A minibinder against the crossover junction endodeoxyribonuclease RuvC

The binder covered a surface of RuvC, the bacterial enzyme that resolves Holliday junctions, formed by three helical stretches and a short glycine-containing loop. Isoleucines lined one part, while glutamines, a tyrosine and an arginine made another more polar. The 80-residue binder met this surface with its second and third helices. All structures and outcomes described here were computed rather than measured.

Target sequence: MKIIGFDPGTIKMGYGVIEVQQSAIQLIDFGVLKAKPNLDLSKRLYLIYQQLINILNIHNPAELAVEHPFVDKNVKSAIAIGQAQSLVFLGSGEKDIPCKSYSPREVKINITGYGNSSKIQVENSVKMQLQVKDGLSFDSADAIAVALTHAQQIKINKIIG

Starting binder sequence: SPHLSPAQQAEGERQARAALARFRRLLARAGASEEKADQLVEVVGDIFRNSLRVLTSREEIRGVVRRYNAAMDEVVRRVQ

Modelled complex:
Amino acid sequence: MKIIGFDPGTIKMGYGVIEVQQSAIQLIDFGVLKAKPNLDLSKRLYLIYQQLINILNIHNPAELAVEHPFVDKNVKSAIAIGQAQSLVFLGSGEKDIPCKSYSPREVKINITGYGNSSKIQVENSVKMQLQVKDGLSFDSADAIAVALTHAQQIKINKIIG
Amino acid sequence: SPHLSPAQQAEGERQARAALARFRRLLARAGASEEKADQLVEVVGDIFRNSLRVLTSREEIRGVVRRYNAAMDEVVRRVQ
């Protein structure tokens, strides 16, 4: 089954596409959806949504996963992440694809075993698990980590029944 | 240095093996079949071992083991 993970943002939104088979996970695609930072919020959301829908049409995933906002330092940043997260849920609704959200802490614990991991530790774990050699940004690594988190939860849930 | 020494890696693997052995025993007590227990130990074991590979200190090893024991206890509760 194919899963797309998203690292939401109104200027940059990371995505990662994985294929989950019975005993293996394969990286299919990854990248960053972008809008110019000098555009109004409405224009940025529109442009990122168009790119998001294109990614959904290309890959036809079975499930989506998105990181949700967490208010720790900056309420405006958390609001912006929530606005971008809503685009993923809109795509979920438009395409009738289930979507699950995960906290940053949940993703870090699942990927590195430590809830306060650095971005470098998350990136290294993603590279090692999926044997990625180059071309990975922090935004796309974070998005792949969200997809991997969801894949692991699906495996566990299926076994438990 | 972003990597554990070979000795620290071996210690982490020993602790992971012990935690997974405990997990398997708890799954059996919770009524999981041998097949279900084997599958859960494999999935959680892979996640656990991948986490150890990115650690940089012995203190991080202890933290990972503690968190995976807590996660394993949660899985055991869900099996019951």
């Amino acid at each position: 089954m194919k899963i797309i993970g998203f690292d939401p943002g109104t200027i940059k939104m990371g995505y990662g596409v994985i294929e989950v088979q019975q005993s293996a996970i394969q990286l299919i695609d990854f990248g960053v959806l972008k809008a110019k930072p000098n555009l109004d919020l409405s224009k940025r959301l529109y442009l990122i949504y168009q790119q998001l829908i294109n990614i959904l049409n290309i890959h036809n995933p079975a499930e989506l996963a998105v990181e949700h906002p967490f208010v720790d330092k900056n309420v405006k940043s958390a609001i912006a992440i929530g606005q971008a997260q809503s685009l993923v849920f809109l795509g979920s609704g438009e395409k009738d694809i289930p979507c699950k959200s995960y906290s940053p802490r949940e993703v870090k614990i699942n990927i590195t075993g430590y809830g306060n991991s650095s971005k470098i530790q998350v990136e290294n774990s993603v590279k090692m698990q999926l044997q990625v050699k180059d071309g990975l940004s922090f935004d796309s690594a974070d998005a792949i980590a969200v997809a991997l988190t969801h894949a692991q939860q699906i495996k566990i849930n299926k076994i438990i029944g | 240095s972003p990597h554990l020494s070979p000795a620290q890696q071996a210690e982490g693997e020993r602790q992971a093996r012990a935690a997974l052995a405990r997990f398997r025993r708890l799954l059996a007590r919770a009524g999981a079949s041998e097949e279900k227990a084997d599958q859960l130990v494999e999935v959680v074991g892979d996640i656990f071992r991948n986490s150890l590979r990115v650690l940089t200190s012995r203190e991080e090893i202890r933290g990972v083991v503690r968190r995976y024991n807590a996660a394993m206890d949660e899985v055991v509760r869900r099996v019951q």

Each variant carried substitutions in the template, meaning the best binder up to that point.

The first variant was Leu40Val/Val43Ile/Arg67Met. In the binder's second helix, Leu40 had rested against target Ile156, Ile159 and Ile160, and Val43 against Lys155 and Ile156. Arg67, in the third helix, had lain near the like charge of target Arg105. The predicted verdict was a large loss. No reliable complex emerged. Two altered branched side chains may have fitted the isoleucines poorly, but no single substitution could be blamed.

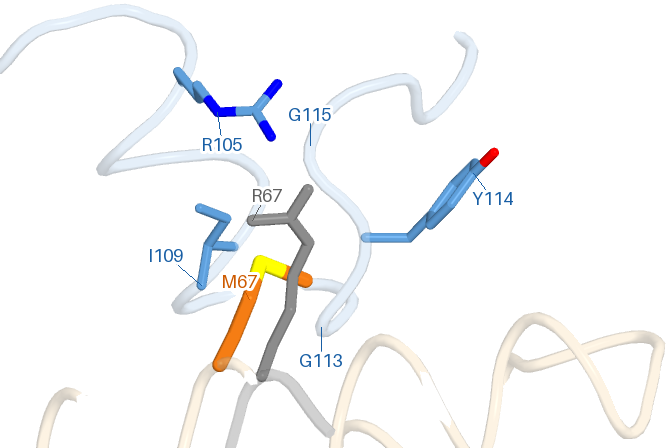
Arg67Met is shown near target Arg105, Ile109 and Tyr114, with the old side chain gray, the new one orange and target residues blue. Throughout, dashed lines are the polar contacts of just the one model drawn; some don't hold up in repeat predictions, and the text doesn't count them.

Leu40Lys/Ser51Ala/Leu55Pro changed the same leucine along with Ser51, which had touched target Thr112 and hydrogen-bonded to the Gly113 backbone, and the binder's loop residue Leu55, which had grazed Thr112. The combination made predicted binding far weaker. The binder could not be placed with confidence. A charge among the isoleucines, a missing hydroxyl and a constrained loop were all plausible causes.

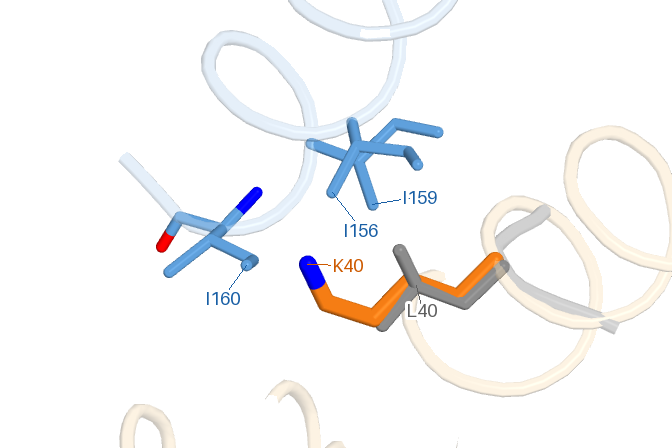
Leu40Lys is shown beside target Ile156, Ile159 and Ile160, with the variant superimposed on the template's pose.

Val64Met lengthened a third-helix side chain that lay against Gly113 in the target loop. Computed affinity improved, and the variant became the template. Methionine kept that contact, while binder Glu60 now met target Tyr114, and binder Arg67 and Tyr68 met Ile109. A flexible, unbranched side chain may have let the helix settle more closely over the loop.

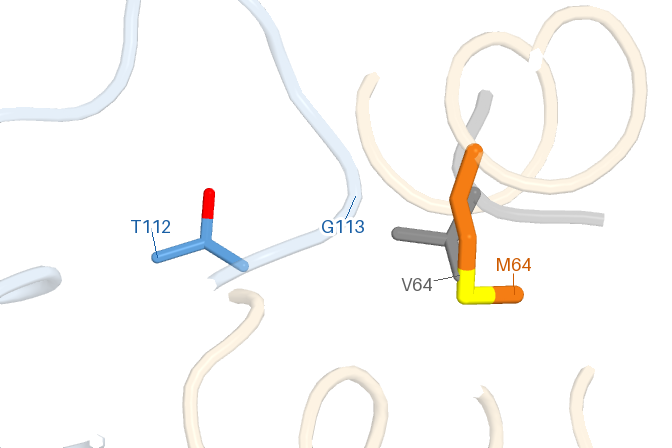
Val64Met is shown with target Thr112 and Gly113.

Arg67Leu replaced the arginine that now touched target Ile109 and still lay near Arg105. After this substitution, predicted affinity was about the same, and the template was retained. Leucine preserved the Ile109 contact, so removing the positive charge apparently offered little in itself.

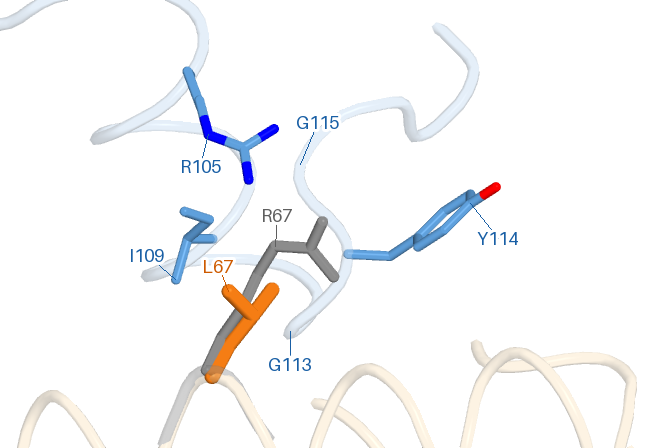
Arg67Leu is shown with target Arg105, Ile109 and Tyr114.

Val54Ile enlarged a residue at the end of the second helix that nestled among target Thr112, Asn124 and Ser125 and hydrogen-bonded through its backbone to Gln121. The modelled effect was strongly unfavorable. Isoleucine touched all four residues but lacked the hydrogen bond, and binder Glu60 and Tyr68 lost their packing against target Tyr114 and Ile109, respectively. The site seemed too tight to take another carbon without shifting the binder.

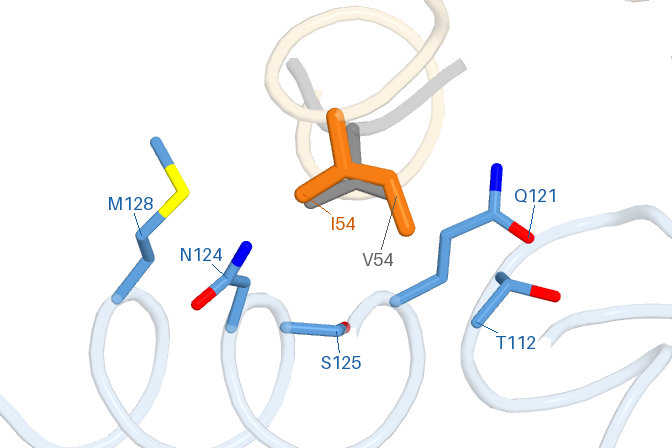
Val54Ile is shown among target Thr112, Gln121, Asn124 and Ser125.

Tyr68Val removed a third-helix tyrosine that lay against target Ile109 and Gly113 and hydrogen-bonded to both backbones. With valine present, predicted binding appeared essentially unaffected, and the template stood. Valine only brushed Gly113, and binder Val75 parted from target Ile160. These lost contacts did not explain the neutral result.

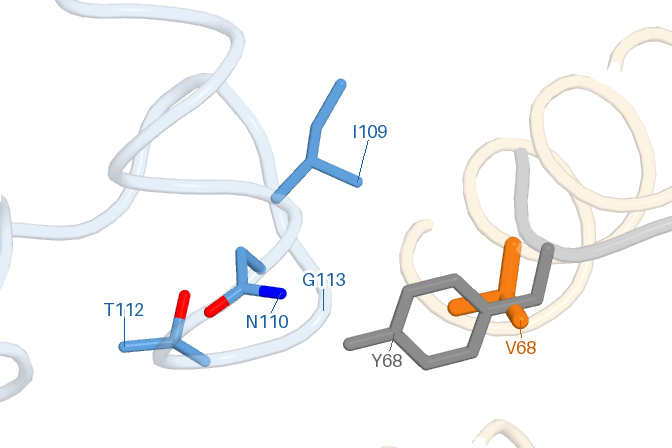
Tyr68Val is shown with target Ile109, Asn110, Thr112 and Gly113.

Val43Tyr/Arg53Asp/Val54Leu altered three second-helix residues. Val43 had touched target Ile156, Arg53 had touched Met128, and Val54 had occupied the site beside Thr112. The computed verdict was a heavy loss. No dependable binding mode was found. Crowding at position 54 would agree with the isoleucine result, although the bulky tyrosine or the reversed charge could also have contributed.

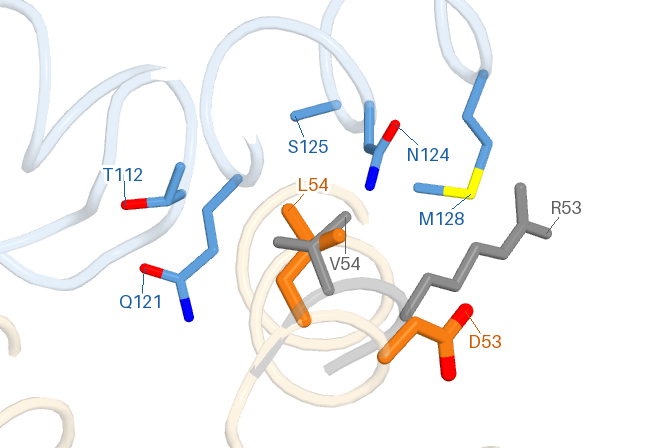
Val54Leu and Arg53Asp are shown with target Thr112, Asn124, Ser125 and Met128.

Leu40Arg/Val54Leu/Glu59Ala again replaced Val54, together with Leu40, which in this template touched target Ile159, and Glu59, which scarcely reached target Tyr114. These substitutions were predicted to make binding much weaker. The complex was again uncertain. Charge at position 40 and extra bulk at 54 were likely liabilities, but their effects could not be separated.

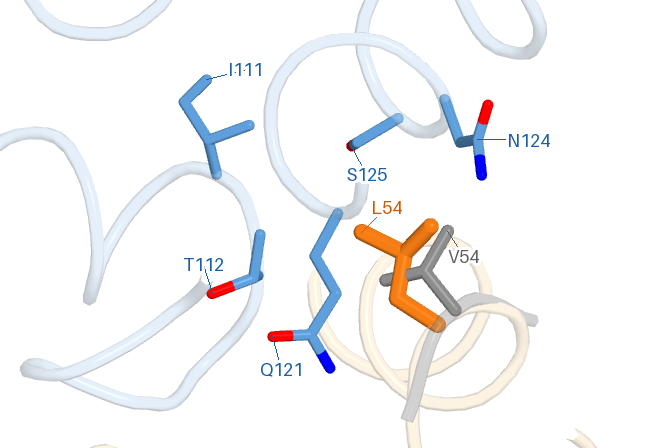
Val54Leu is shown near target Thr112, Gln121, Asn124 and Ser125, with the variant superimposed on the template's pose.

Glu60Gln neutralized a third-helix residue that leaned on target Tyr114 and hydrogen-bonded to Gln121. Predicted affinity rose above that of the template, which this variant replaced. Glutamine, similar in shape to glutamate, made the same two contacts, leaving the gain without an evident structural cause.

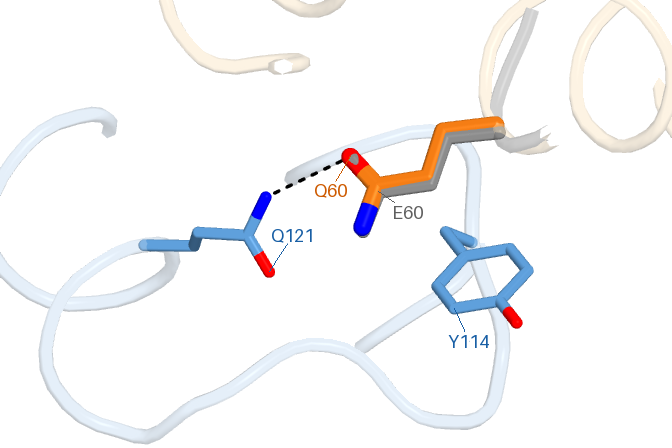
Glu60Gln is shown with target Tyr114 and Gln121.

Ser51Gly/Gln60Glu/Arg67Asp restored that glutamate and changed two other positions. Ser51 had touched target Thr112 and hydrogen-bonded to the backbones of Thr112 and Gly113, while Arg67 had lain against Ile109, near Arg105. After these substitutions, predicted affinity was higher, and all three entered the template. Asp67 kept the Ile109 contact and added a salt bridge to target Arg105 and a hydrogen bond to the Gly115 backbone. Gly51 hardly met Thr112, and position 60 kept its partners. Binder Val43 and Leu55 gained contacts with target Lys155 and Tyr114, respectively, whereas binder Asn50 lost its hydrogen bond to Gln129 and Tyr68 lost both of its own. Turning repulsion into attraction was a plausible source of the gain, though no variant isolated it.

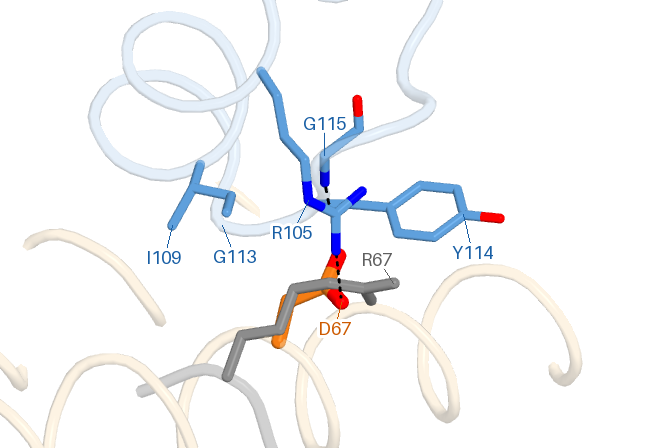
Arg67Asp is shown with target Arg105, Ile109 and Gly115.

Tyr68Val was then made in this template, where the tyrosine only skimmed target Gly113. The predicted effect was favorable, and valine was carried forward. It sat against Gly113, and binder Val43 gained a contact with target Gln152. With its hydrogen bonds already gone, the ring probably had little left to offer over a compact side chain, which could explain why the same substitution had earlier been neutral.

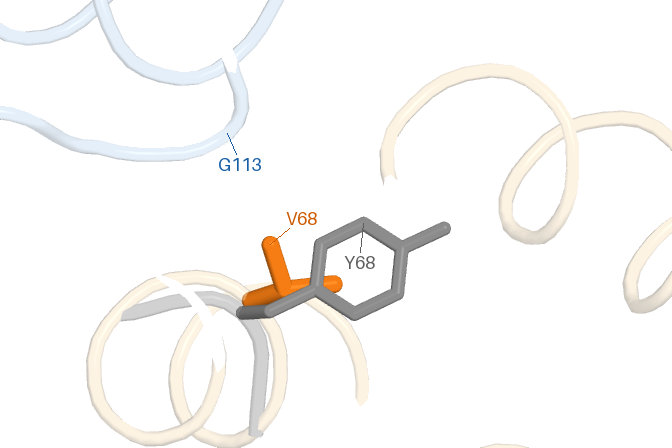
Tyr68Val is shown with target Gly113.

Leu40Met exchanged the leucine lying against target Ile156 and Ile159. In its presence, modelled binding appeared unchanged, and the template kept leucine. Methionine also reached Ile160, but binder Ile47 lost contact with target Gln152. The isoleucine patch seemed to accept either nonpolar side chain.

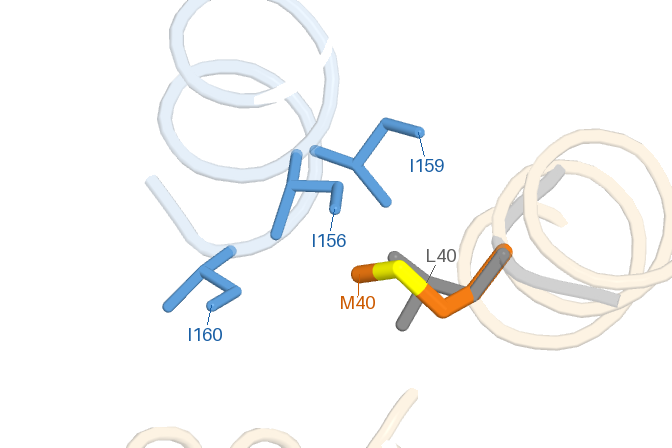
Leu40Met is shown with target Ile156, Ile159 and Ile160.

Ile47Thr introduced a hydroxyl midway along the second helix, where isoleucine had touched target Gln152. The computed verdict was neutral, and the substitution was not retained. Threonine hydrogen-bonded to Gln152, apparently an even trade for the nonpolar contact.

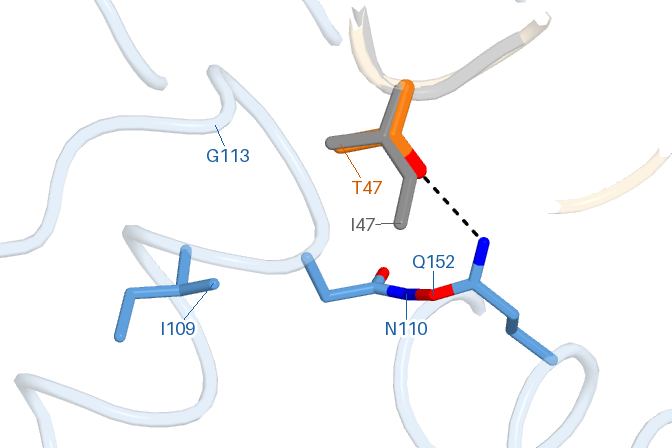
Ile47Thr is shown with target Ile109, Asn110 and Gln152.

Gly51Tyr put a large ring where glycine had made only glancing contact with target Thr112. It made predicted binding far weaker. Tyrosine pressed against target Asn110 through Gly113 and hydrogen-bonded to the Ile109 and Asn110 backbones, and binder Val75 reached target Ile156. However, binder Val43 separated from Gln152 and Ile156, and Leu55 from Tyr114. The ring probably acted as a wedge, gaining local contacts at the expense of those on either side.

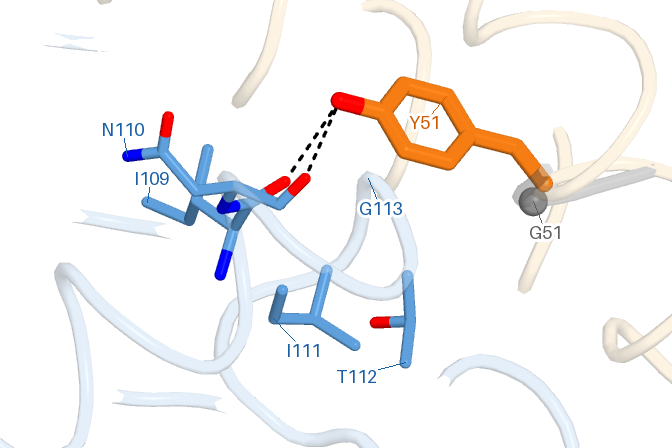
Gly51Tyr is shown with target Ile109 through Gly113.

Asn50Arg lengthened a second-helix residue that rested on target Gln129. Expected affinity showed no real departure from the template, which was kept. Arginine retained that contact and hydrogen-bonded to target Gln152 and the backbones of Asn110 and Ile111. The cost of ordering and desolvating a long charged side chain may have offset those bonds.

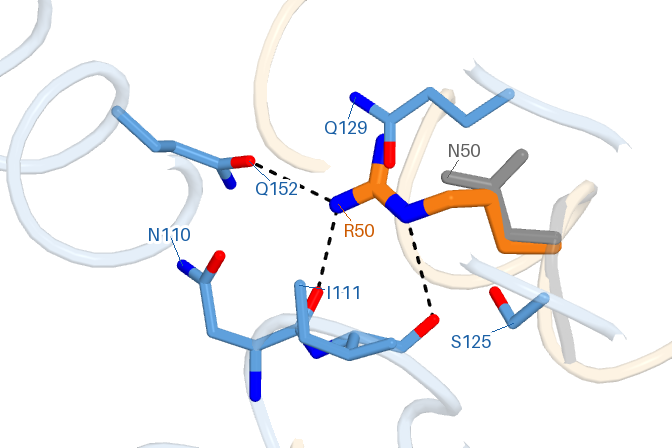
Asn50Arg is shown with target Asn110, Ile111, Gln129 and Gln152.

Ile47Val shortened the side chain touching target Gln152. Afterward, predicted affinity was about the same, and isoleucine stayed. Valine made only faint contact with target Ile109, Asn110, Thr112, Gly113 and Gln152. Like the threonine variant, it suggested that little depended on close packing here.

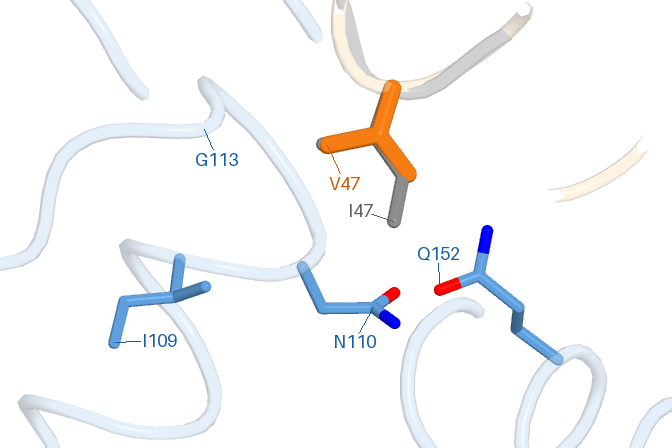
Ile47Val is shown with target Ile109, Asn110, Gly113 and Gln152.

The best design overall differed from the start by Ser51Gly/Val64Met/Arg67Asp/Tyr68Val. Its predicted binding was far better, and its interface was modelled with confidence.

Final binder sequence: SPHLSPAQQAEGERQARAALARFRRLLARAGASEEKADQLVEVVGDIFRNGLRVLTSREEIRGMVRDVNAAMDEVVRRVQ

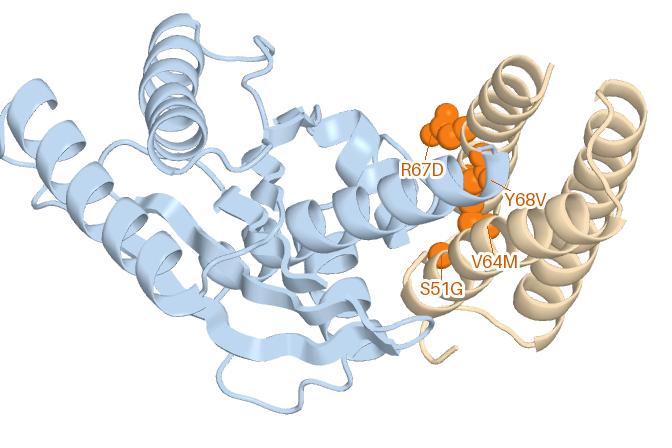
The final complex is shown with the target pale blue, the binder pale orange and the side chains that differ from the start as orange spheres.

Along the binder's second helix, the predictions favored leucine or methionine at position 40 against the target's isoleucines, and valine at 54 in the site beside target Thr112. Valine at 43 and glycine at 51 belonged to the best design, though neither was shown to be essential. Along the third helix, they favored methionine at 64 and, once tyrosine's hydrogen bonds were gone, valine at 68, both against target Gly113. Aspartate at 67, facing target Arg105, was favored as part of a combination. Glutamate or glutamine at 60 engaged target Tyr114 and Gln121, with glutamine ahead in the only direct comparison, while positions 47 and 50 tolerated the changes tried. The predictions argued against bulk at 51 or 54 and, less certainly, positive charge at 40. Added hydrogen bonds did not by themselves raise predicted affinity, which seemed to depend more on both helices lying close to the target.